Target, an antibiotic biosynthesis monooxygenase from Burkholderiales: MPNASASDPAAPVFRVDKFVVPAEALPEVIAQIKRVHTILEKVPGCLRRRVLSQTGGAGEFNVINYIEWASADAIAAAVQLVQQQFEHEGFDPAAFMKQLGVRADMGFYSEV

Starting nanobody (VHH): EVQLVESGGGLVQAGGSLRLSCVASGIPLSTNVTAWYRQPPGNERDWVATIFRDNTYYADSVKGRFTVSRDNAKNTLYLQMNSLEPEDTATYYCWDYNSLIWGQGTLVTVSS

Computed backbone of the complex, before any changes:
């Protein structure tokens, strides 16, 4: 099976972040993810955004951030904008997750 | 544990060249969005260049003078800086979007 879409800069890219969020931190974490989504909805090539909460199953991850990008170029541009906004606001996402006890498994995916 | 370590900073005359390195451990750089930022004295960190898969992106202020590249075998990100100007004086940071980790920085001073 060829994996050309993984190296093709024009191929869709999927960002999937899986979180273990303590119950008391859920509103704050979800609100922060939605704030980032508000920034991203104006970025060309951000095709779809979802914040998912676990409603069943035995899996440990209870929150998922899902973002669909039209291309690698689109995600590279968006990352720069989000990081610049974080810097302007003095927001440190790694420290935020650590302070709230959030564990994360974050990654990029391609359709197969 | 994810770690990014920058090196190669120093004092250089205007018009000169310098090559920065960022060695990563705990993550593969080959599939991540990885970037160089710089923080001039007393200012916020500014975006410089990004590499994602096989594509590179540059701030307007450095286009044509700086080149970002990656050596996957050494898991090392590079920034080749040519035609340096005093305005390029800053601490340069390596940053990885997937892990949200910053390096500790390497100081570049460009003298007139």

The site combined helical surface, from around target Ala72 to Pro93, with strand residues Val13, Arg15, Met106 and Phe108. The nanobody's CDR2 sat by target Ala72 to Ala76, CDR3 reached Arg15, Pro93 and Met106, and the framework met Gln80, Gln83 and Glu87. Numbering is sequential along each chain, not an antibody scheme.

Nothing was assayed, so all structures and binding effects are a model's predictions. Each design changed the nanobody and was compared with its parent, the best design up to that point.

The first design paired Tyr57Phe with Leu100Lys and scored far below the parent. In CDR2, Tyr57 had hydrogen-bonded to target Asp73, while Leu100 in CDR3 had rested on target Pro93 and Met106. The variant could not be placed reliably. Losing the hydroxyl or putting a charge on a nonpolar patch could each have been responsible.

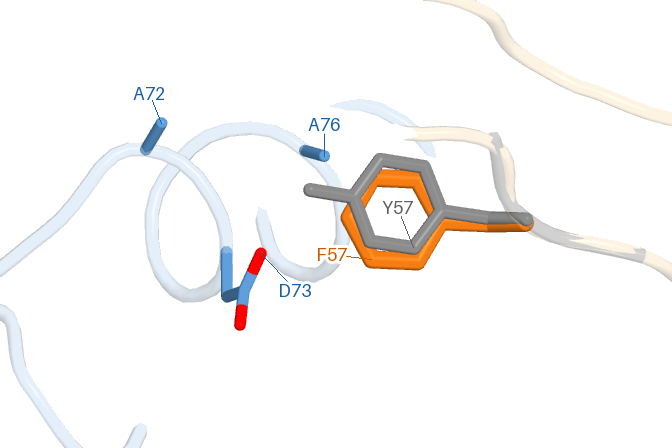
Tyr57Phe near target Ala72, Asp73 and Ala76, with the variant laid onto the parent's pose (old side chain gray, new one orange, target residues blue). In every panel, a dashed line is a polar contact in that particular model; a bond that most other predictions lack is treated as absent in the text.

Tyr97Glu, in CDR3, was predicted to improve binding greatly. The tyrosine had lain against target Arg15, Val79 and Phe108. Glutamate gave up Phe108, kept Val79 and formed a salt bridge with Arg15, and binder Leu100 gained target Ala94. A smaller polar side chain probably suited the arginine's surroundings better than the ring. This design became the parent.

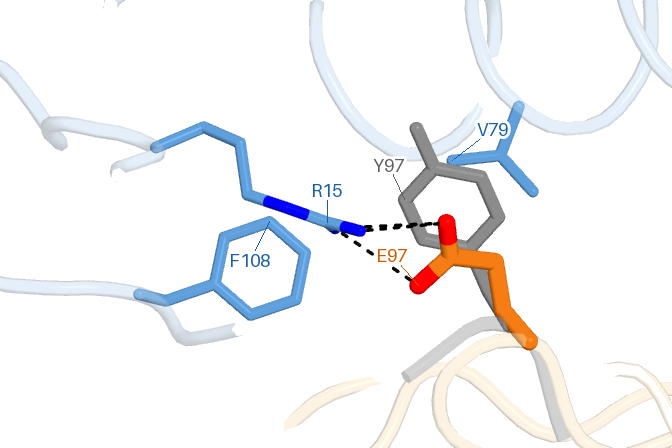
Tyr97Glu with target Arg15, Val79 and Phe108.

Asn55Ile, in CDR2, left predicted affinity about the same. Asparagine had only grazed target Pro9, Ala72 and Asp73, whereas isoleucine settled against the latter two. However, binder Tyr57 lost its hydrogen bond to Asp73, so gains and losses may have cancelled. The parent stayed.

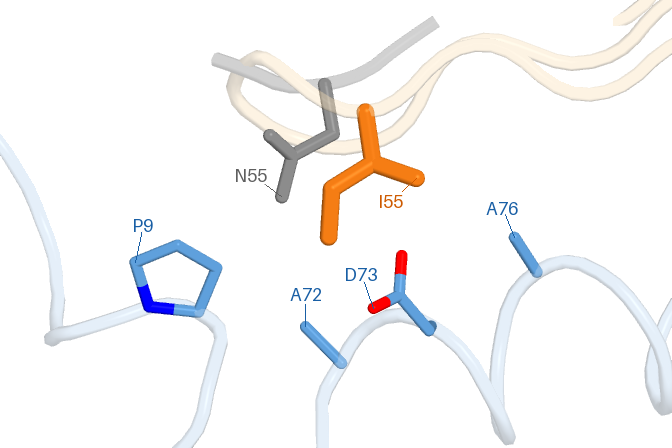
Asn55Ile with target Pro9, Ala72, Asp73 and Ala76.

With Phe52Val, also in CDR2, the predicted effect was negative. The ring had spanned target Ala72 and Ile75 on the helix and Phe108 on the strand. Valine reached only target Ala72 and Ala76, and binder Val33 and Trp95 lost target Val79. It was probably too short to bridge helix and strand.

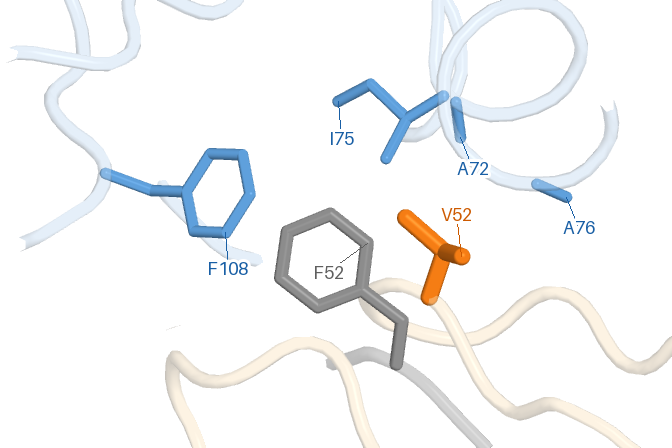
Phe52Val with target Ala72, Ile75, Ala76 and Phe108.

Tyr57Val came out level with the parent in the prediction and was not kept. Valine retained target Ala76 but lost the hydrogen bond to Asp73, while binder Asn55 moved against target Ala72 and Asp73. The tyrosine therefore looked dispensable.

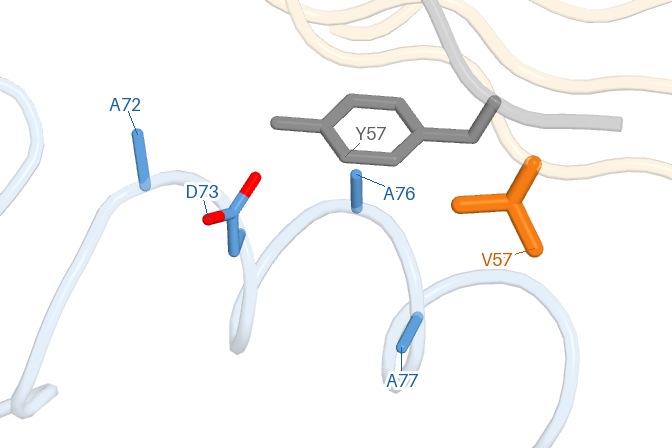
Tyr57Val with target Ala72, Asp73, Ala76 and Ala77.

Asp54Ser with Glu97Thr also had a neutral predicted effect, leaving the parent in place. Position 54 in CDR2 made no lasting contact either way. Threonine traded the salt bridge for a backbone hydrogen bond to target Arg15 and touched Phe108, and binder Asn98 also bonded to Arg15. Hydrogen bonds could apparently stand in for the charge pair.

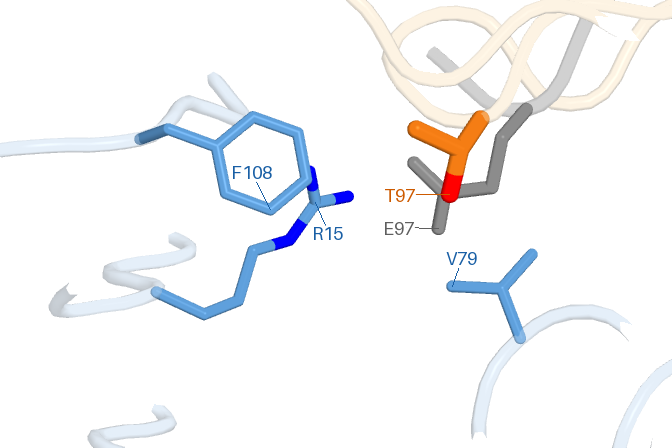
Glu97Thr with target Arg15, Val79 and Phe108.

Asn55Tyr with Leu100Lys was predicted to impair binding severely. Tyr55 reached target Ser7. Lys100 kept target Met106 but lost Pro93 and Ala94, and its positive charge lay close to target Arg15. Repulsion and lost nonpolar contact were plausible causes, although lysine was never tried alone.

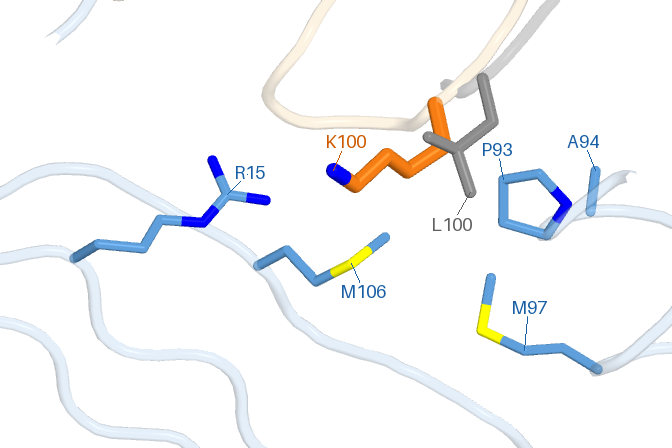
Leu100Lys with target Arg15, Pro93, Ala94, Met97 and Met106.

Combining Asp54Ser and Asn55Gly decreased predicted affinity sharply. Neither position had much contact before or after, yet the pose shifted, parting binder Val33 from target Val79 and binder Tyr37 from target Gln83. Since Ser54 had been tolerated earlier, a loop loosened by glycine was the likelier explanation.

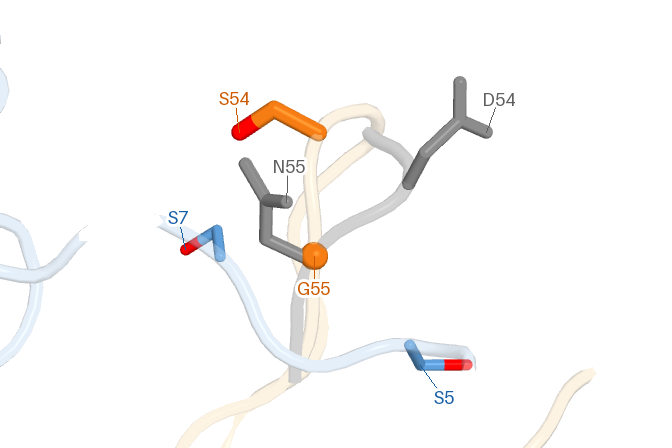
Asp54Ser and Asn55Gly near target Ser5 and Ser7, with the parent laid onto the new pose.

Arg53Tyr with Glu97Ala came out far behind in the prediction. Arg53 in CDR2 had leaned on target Val13, whereas tyrosine only brushed Ala6 and Ser110. Ala97 kept target Val79 and made a backbone hydrogen bond to Arg15 in place of the salt bridge. Either loss could have mattered.

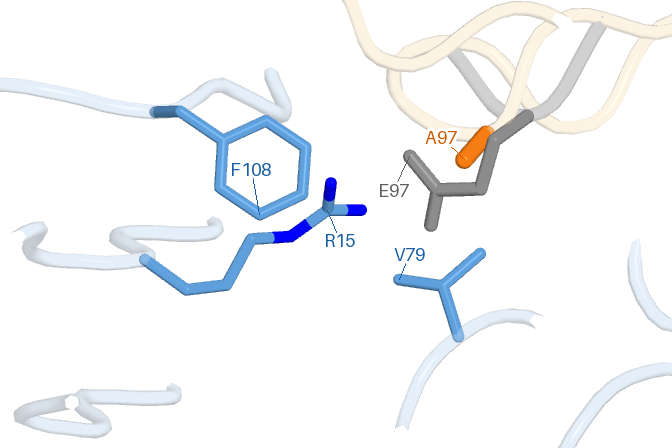
Glu97Ala with target Arg15, Val79 and Phe108.

Arg53Tyr alone also scored far below the parent, so the previous result could not be pinned on Ala97. No dependable pose emerged to show what replaced the contact with target Val13. A rigid ring may have fitted poorly there.

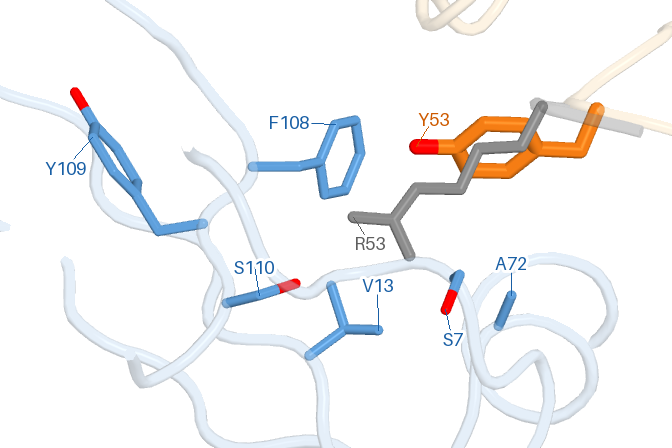
Arg53Tyr with target Ser7, Val13, Ala72 and Phe108 to Ser110.

For Phe52Met with Asn55Phe, the predicted effect was strongly negative. Methionine kept target Ile75 and Phe108 but exchanged Ala72 for Val13, and Phe55 lay along target Ser7 to Pro9. Binder Val33 lost target Val79, and binder Arg53 lost Val13. Together the changes may have drawn CDR2 away from the helix.

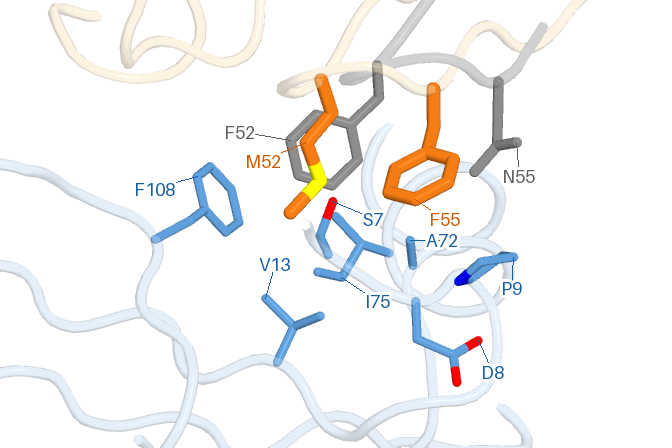
Phe52Met and Asn55Phe with target Ser7 to Pro9, Val13, Ala72, Ile75 and Phe108.

Asp54Asn with Tyr57Val scored about level with the parent and was not carried forward. Position 54 again had no stable partner, and Val57 held target Ala76 without bonding to Asp73. Binder Thr50 and Asn55 picked up Ala76 and Asp73 respectively, perhaps compensating.

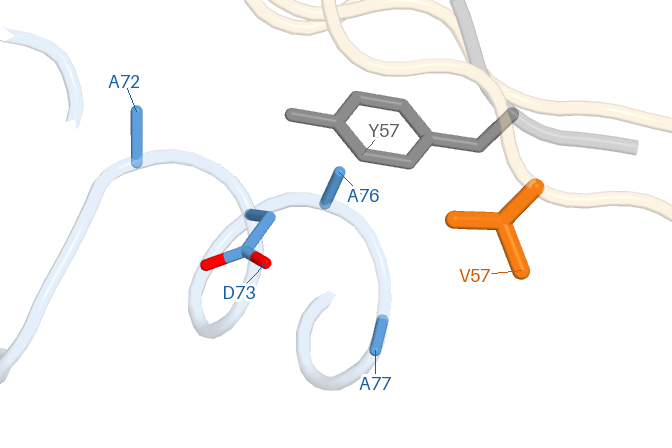
Tyr57Val beside target Ala72, Asp73, Ala76 and Ala77.

Phe52Leu with Arg53Ser was predicted to impair binding greatly. The original pair had covered target Val13, Ala72, Ile75 and Phe108. Shrinking both may have removed too much surface, but the pose was too uncertain to tell.

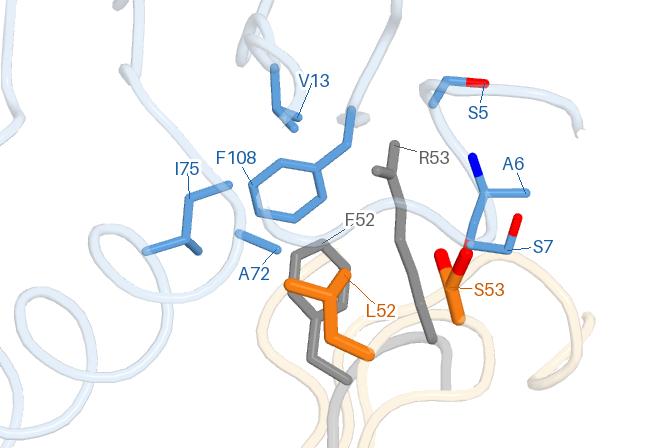
Phe52Leu and Arg53Ser with target Ser5 to Ser7, Val13, Ala72, Ile75 and Phe108.

Arg53Lys with Asn98Glu likewise fell far behind in the prediction. In the parent, Arg53 touched target Val13, and Asn98 in CDR3 hydrogen-bonded to the backbone of target Met106. With no reliable placement, contacts could not explain the drop or separate the changes.

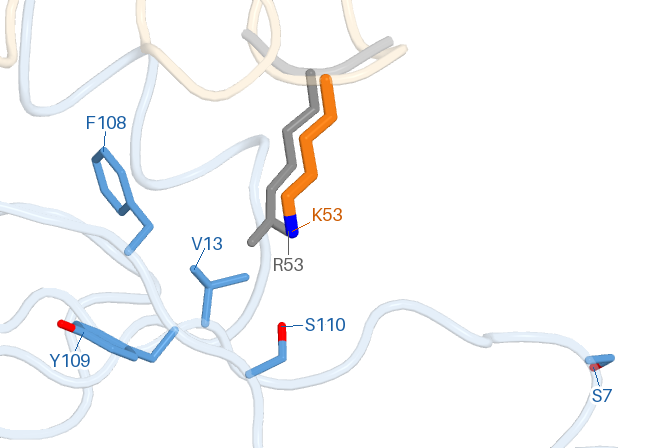
Arg53Lys with target Ser7, Val13 and Phe108 to Ser110.

Asn55Ser with Tyr57Ala increased predicted affinity. Where asparagine had hardly made contact, serine nestled against target Ala72 and Asp73, hydrogen-bonding to both the side chain and backbone of Asp73. Ala57 gave up Asp73 but kept target Ala76. Removing the ring may have let serine take over its polar role, though neither change was tried alone. Both were carried into the new parent.

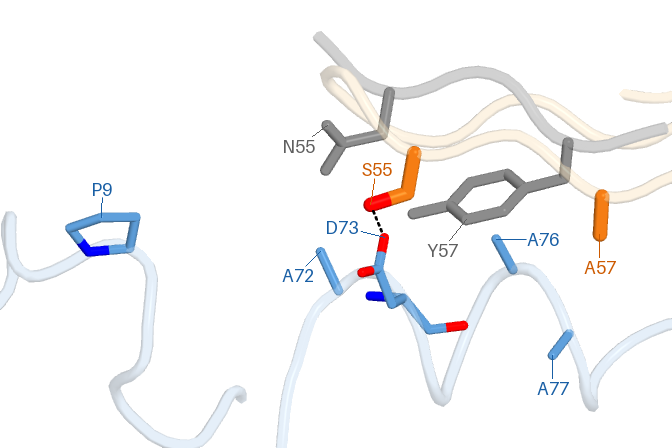
Asn55Ser and Tyr57Ala with target Pro9, Ala72, Asp73, Ala76 and Ala77.

Phe52His with Arg53Leu scored far below that parent. Histidine kept target Ala72 and Phe108 but lost Ile75, and leucine left target Val13 and merely skimmed Ala72. Binder Val33 and Glu97 also lost target Val79. A polar ring may have been a poor match for this hydrophobic spot.

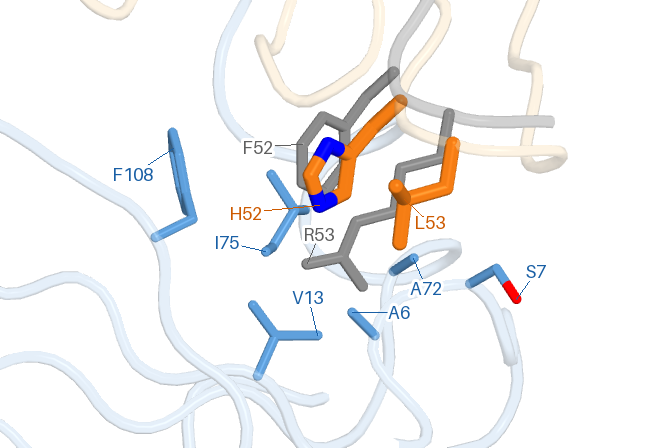
Phe52His and Arg53Leu with target Ala6, Ser7, Val13, Ala72, Ile75 and Phe108.

Arg53Leu with Leu100Phe came out ahead in the prediction and became the parent. Leu53 again made only glancing contact with target Ala72. Phe100 kept target Pro93, Ala94 and Met106 and added Met97. Aromatic rings sit well against methionine and proline, so fuller coverage of this patch was the likely benefit, although it was not isolated. The tolerance of Leu53 also pointed to histidine as the previous design's problem.

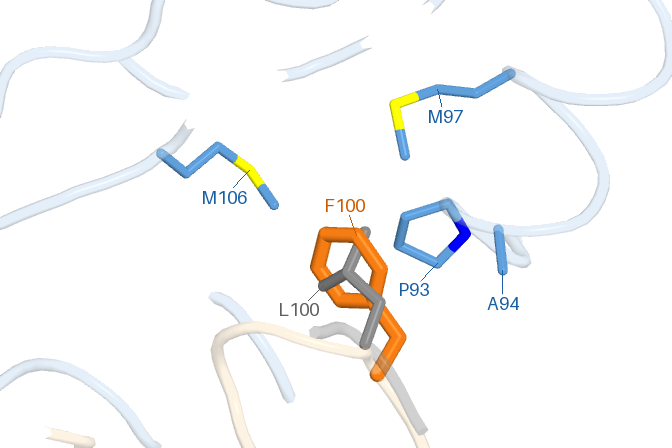
Leu100Phe with target Pro93, Ala94, Met97 and Met106.

Thr50Tyr with Phe52Val decreased predicted affinity steeply. In CDR2, Thr50 had touched target Ala76, whereas tyrosine met Val79. Val52 kept only target Phe108. The pose shifted, and binder Ser55 and Ala57 lost their packing against target Asp73 and Ala77. A ring at position 50 apparently could not replace the one at 52.

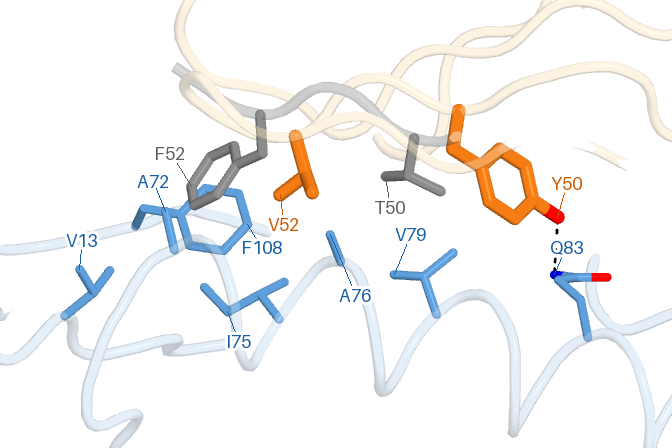
Phe52Val and Thr50Tyr with target Val13, Ala72, Ile75, Ala76, Val79, Gln83 and Phe108.

Phe52Leu alone had a strongly negative predicted effect. Leucine touched target Ala72, Ile75 and Phe108 just as phenylalanine had, and binder Thr50 gained target Val79, so the contacts did not explain the result. The ring's flat shape or aromatic character may have mattered.

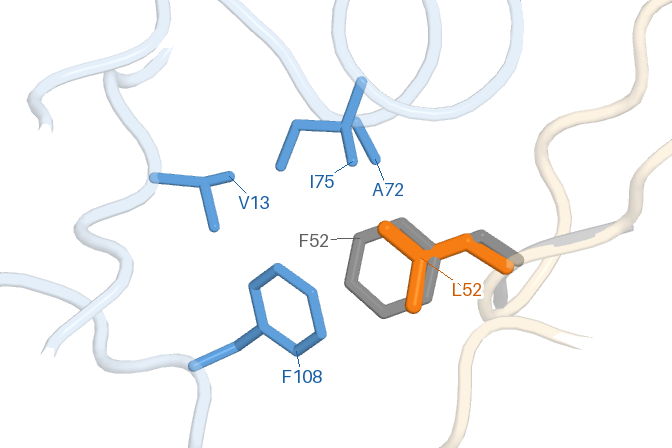
Phe52Leu with target Val13, Ala72, Ile75 and Phe108.

The best design overall carried Arg53Leu, Asn55Ser, Tyr57Ala, Tyr97Glu and Leu100Phe. It came out far ahead of the start in the prediction, with a confidently modelled interface.

Its sequence: EVQLVESGGGLVQAGGSLRLSCVASGIPLSTNVTAWYRQPPGNERDWVATIFLDSTAYADSVKGRFTVSRDNAKNTLYLQMNSLEPEDTATYYCWDENSFIWGQGTLVTVSS

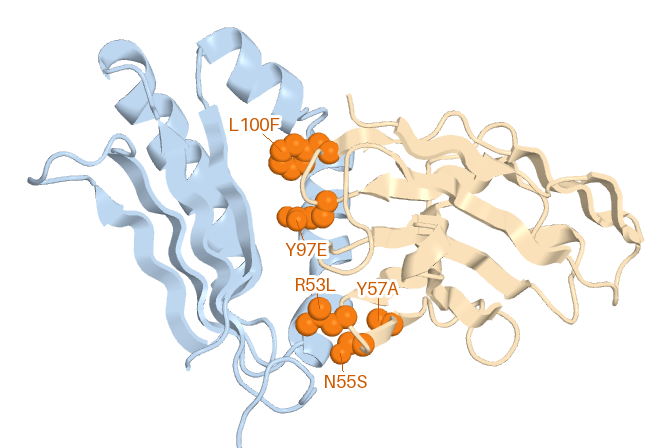
The whole final complex, with the target pale blue, the nanobody pale orange and side chains that differ from the start as orange spheres.

Against this target, the predictions favored two aromatic anchors on the binder: Phe52 across target Ala72, Ile75 and Phe108, and Phe100 on target Pro93, Ala94, Met97 and Met106. Target Arg15 was best met by a modestly sized polar residue at binder position 97, either glutamate or, alongside Ser54, threonine. Near the helix, small side chains did well together, with binder Ser55 bonding to target Asp73 and binder Ala57 resting on target Ala76 and Ala77.

Several unchanged binder residues carried the rest of the modelled interface. Val33 and Trp95 covered target Val79, while Tyr37, Trp95 and Trp102 surrounded target Gln83. Trp47 met target Gln80, Arg45 paired with target Glu87, and Asn98 bonded to the backbone of target Met106.

The predictions disfavored every design that replaced binder Phe52, as well as tyrosine at 53. Lysine at 100 and glycine or an aromatic residue at 55 also looked worth avoiding, though that evidence came only from paired changes.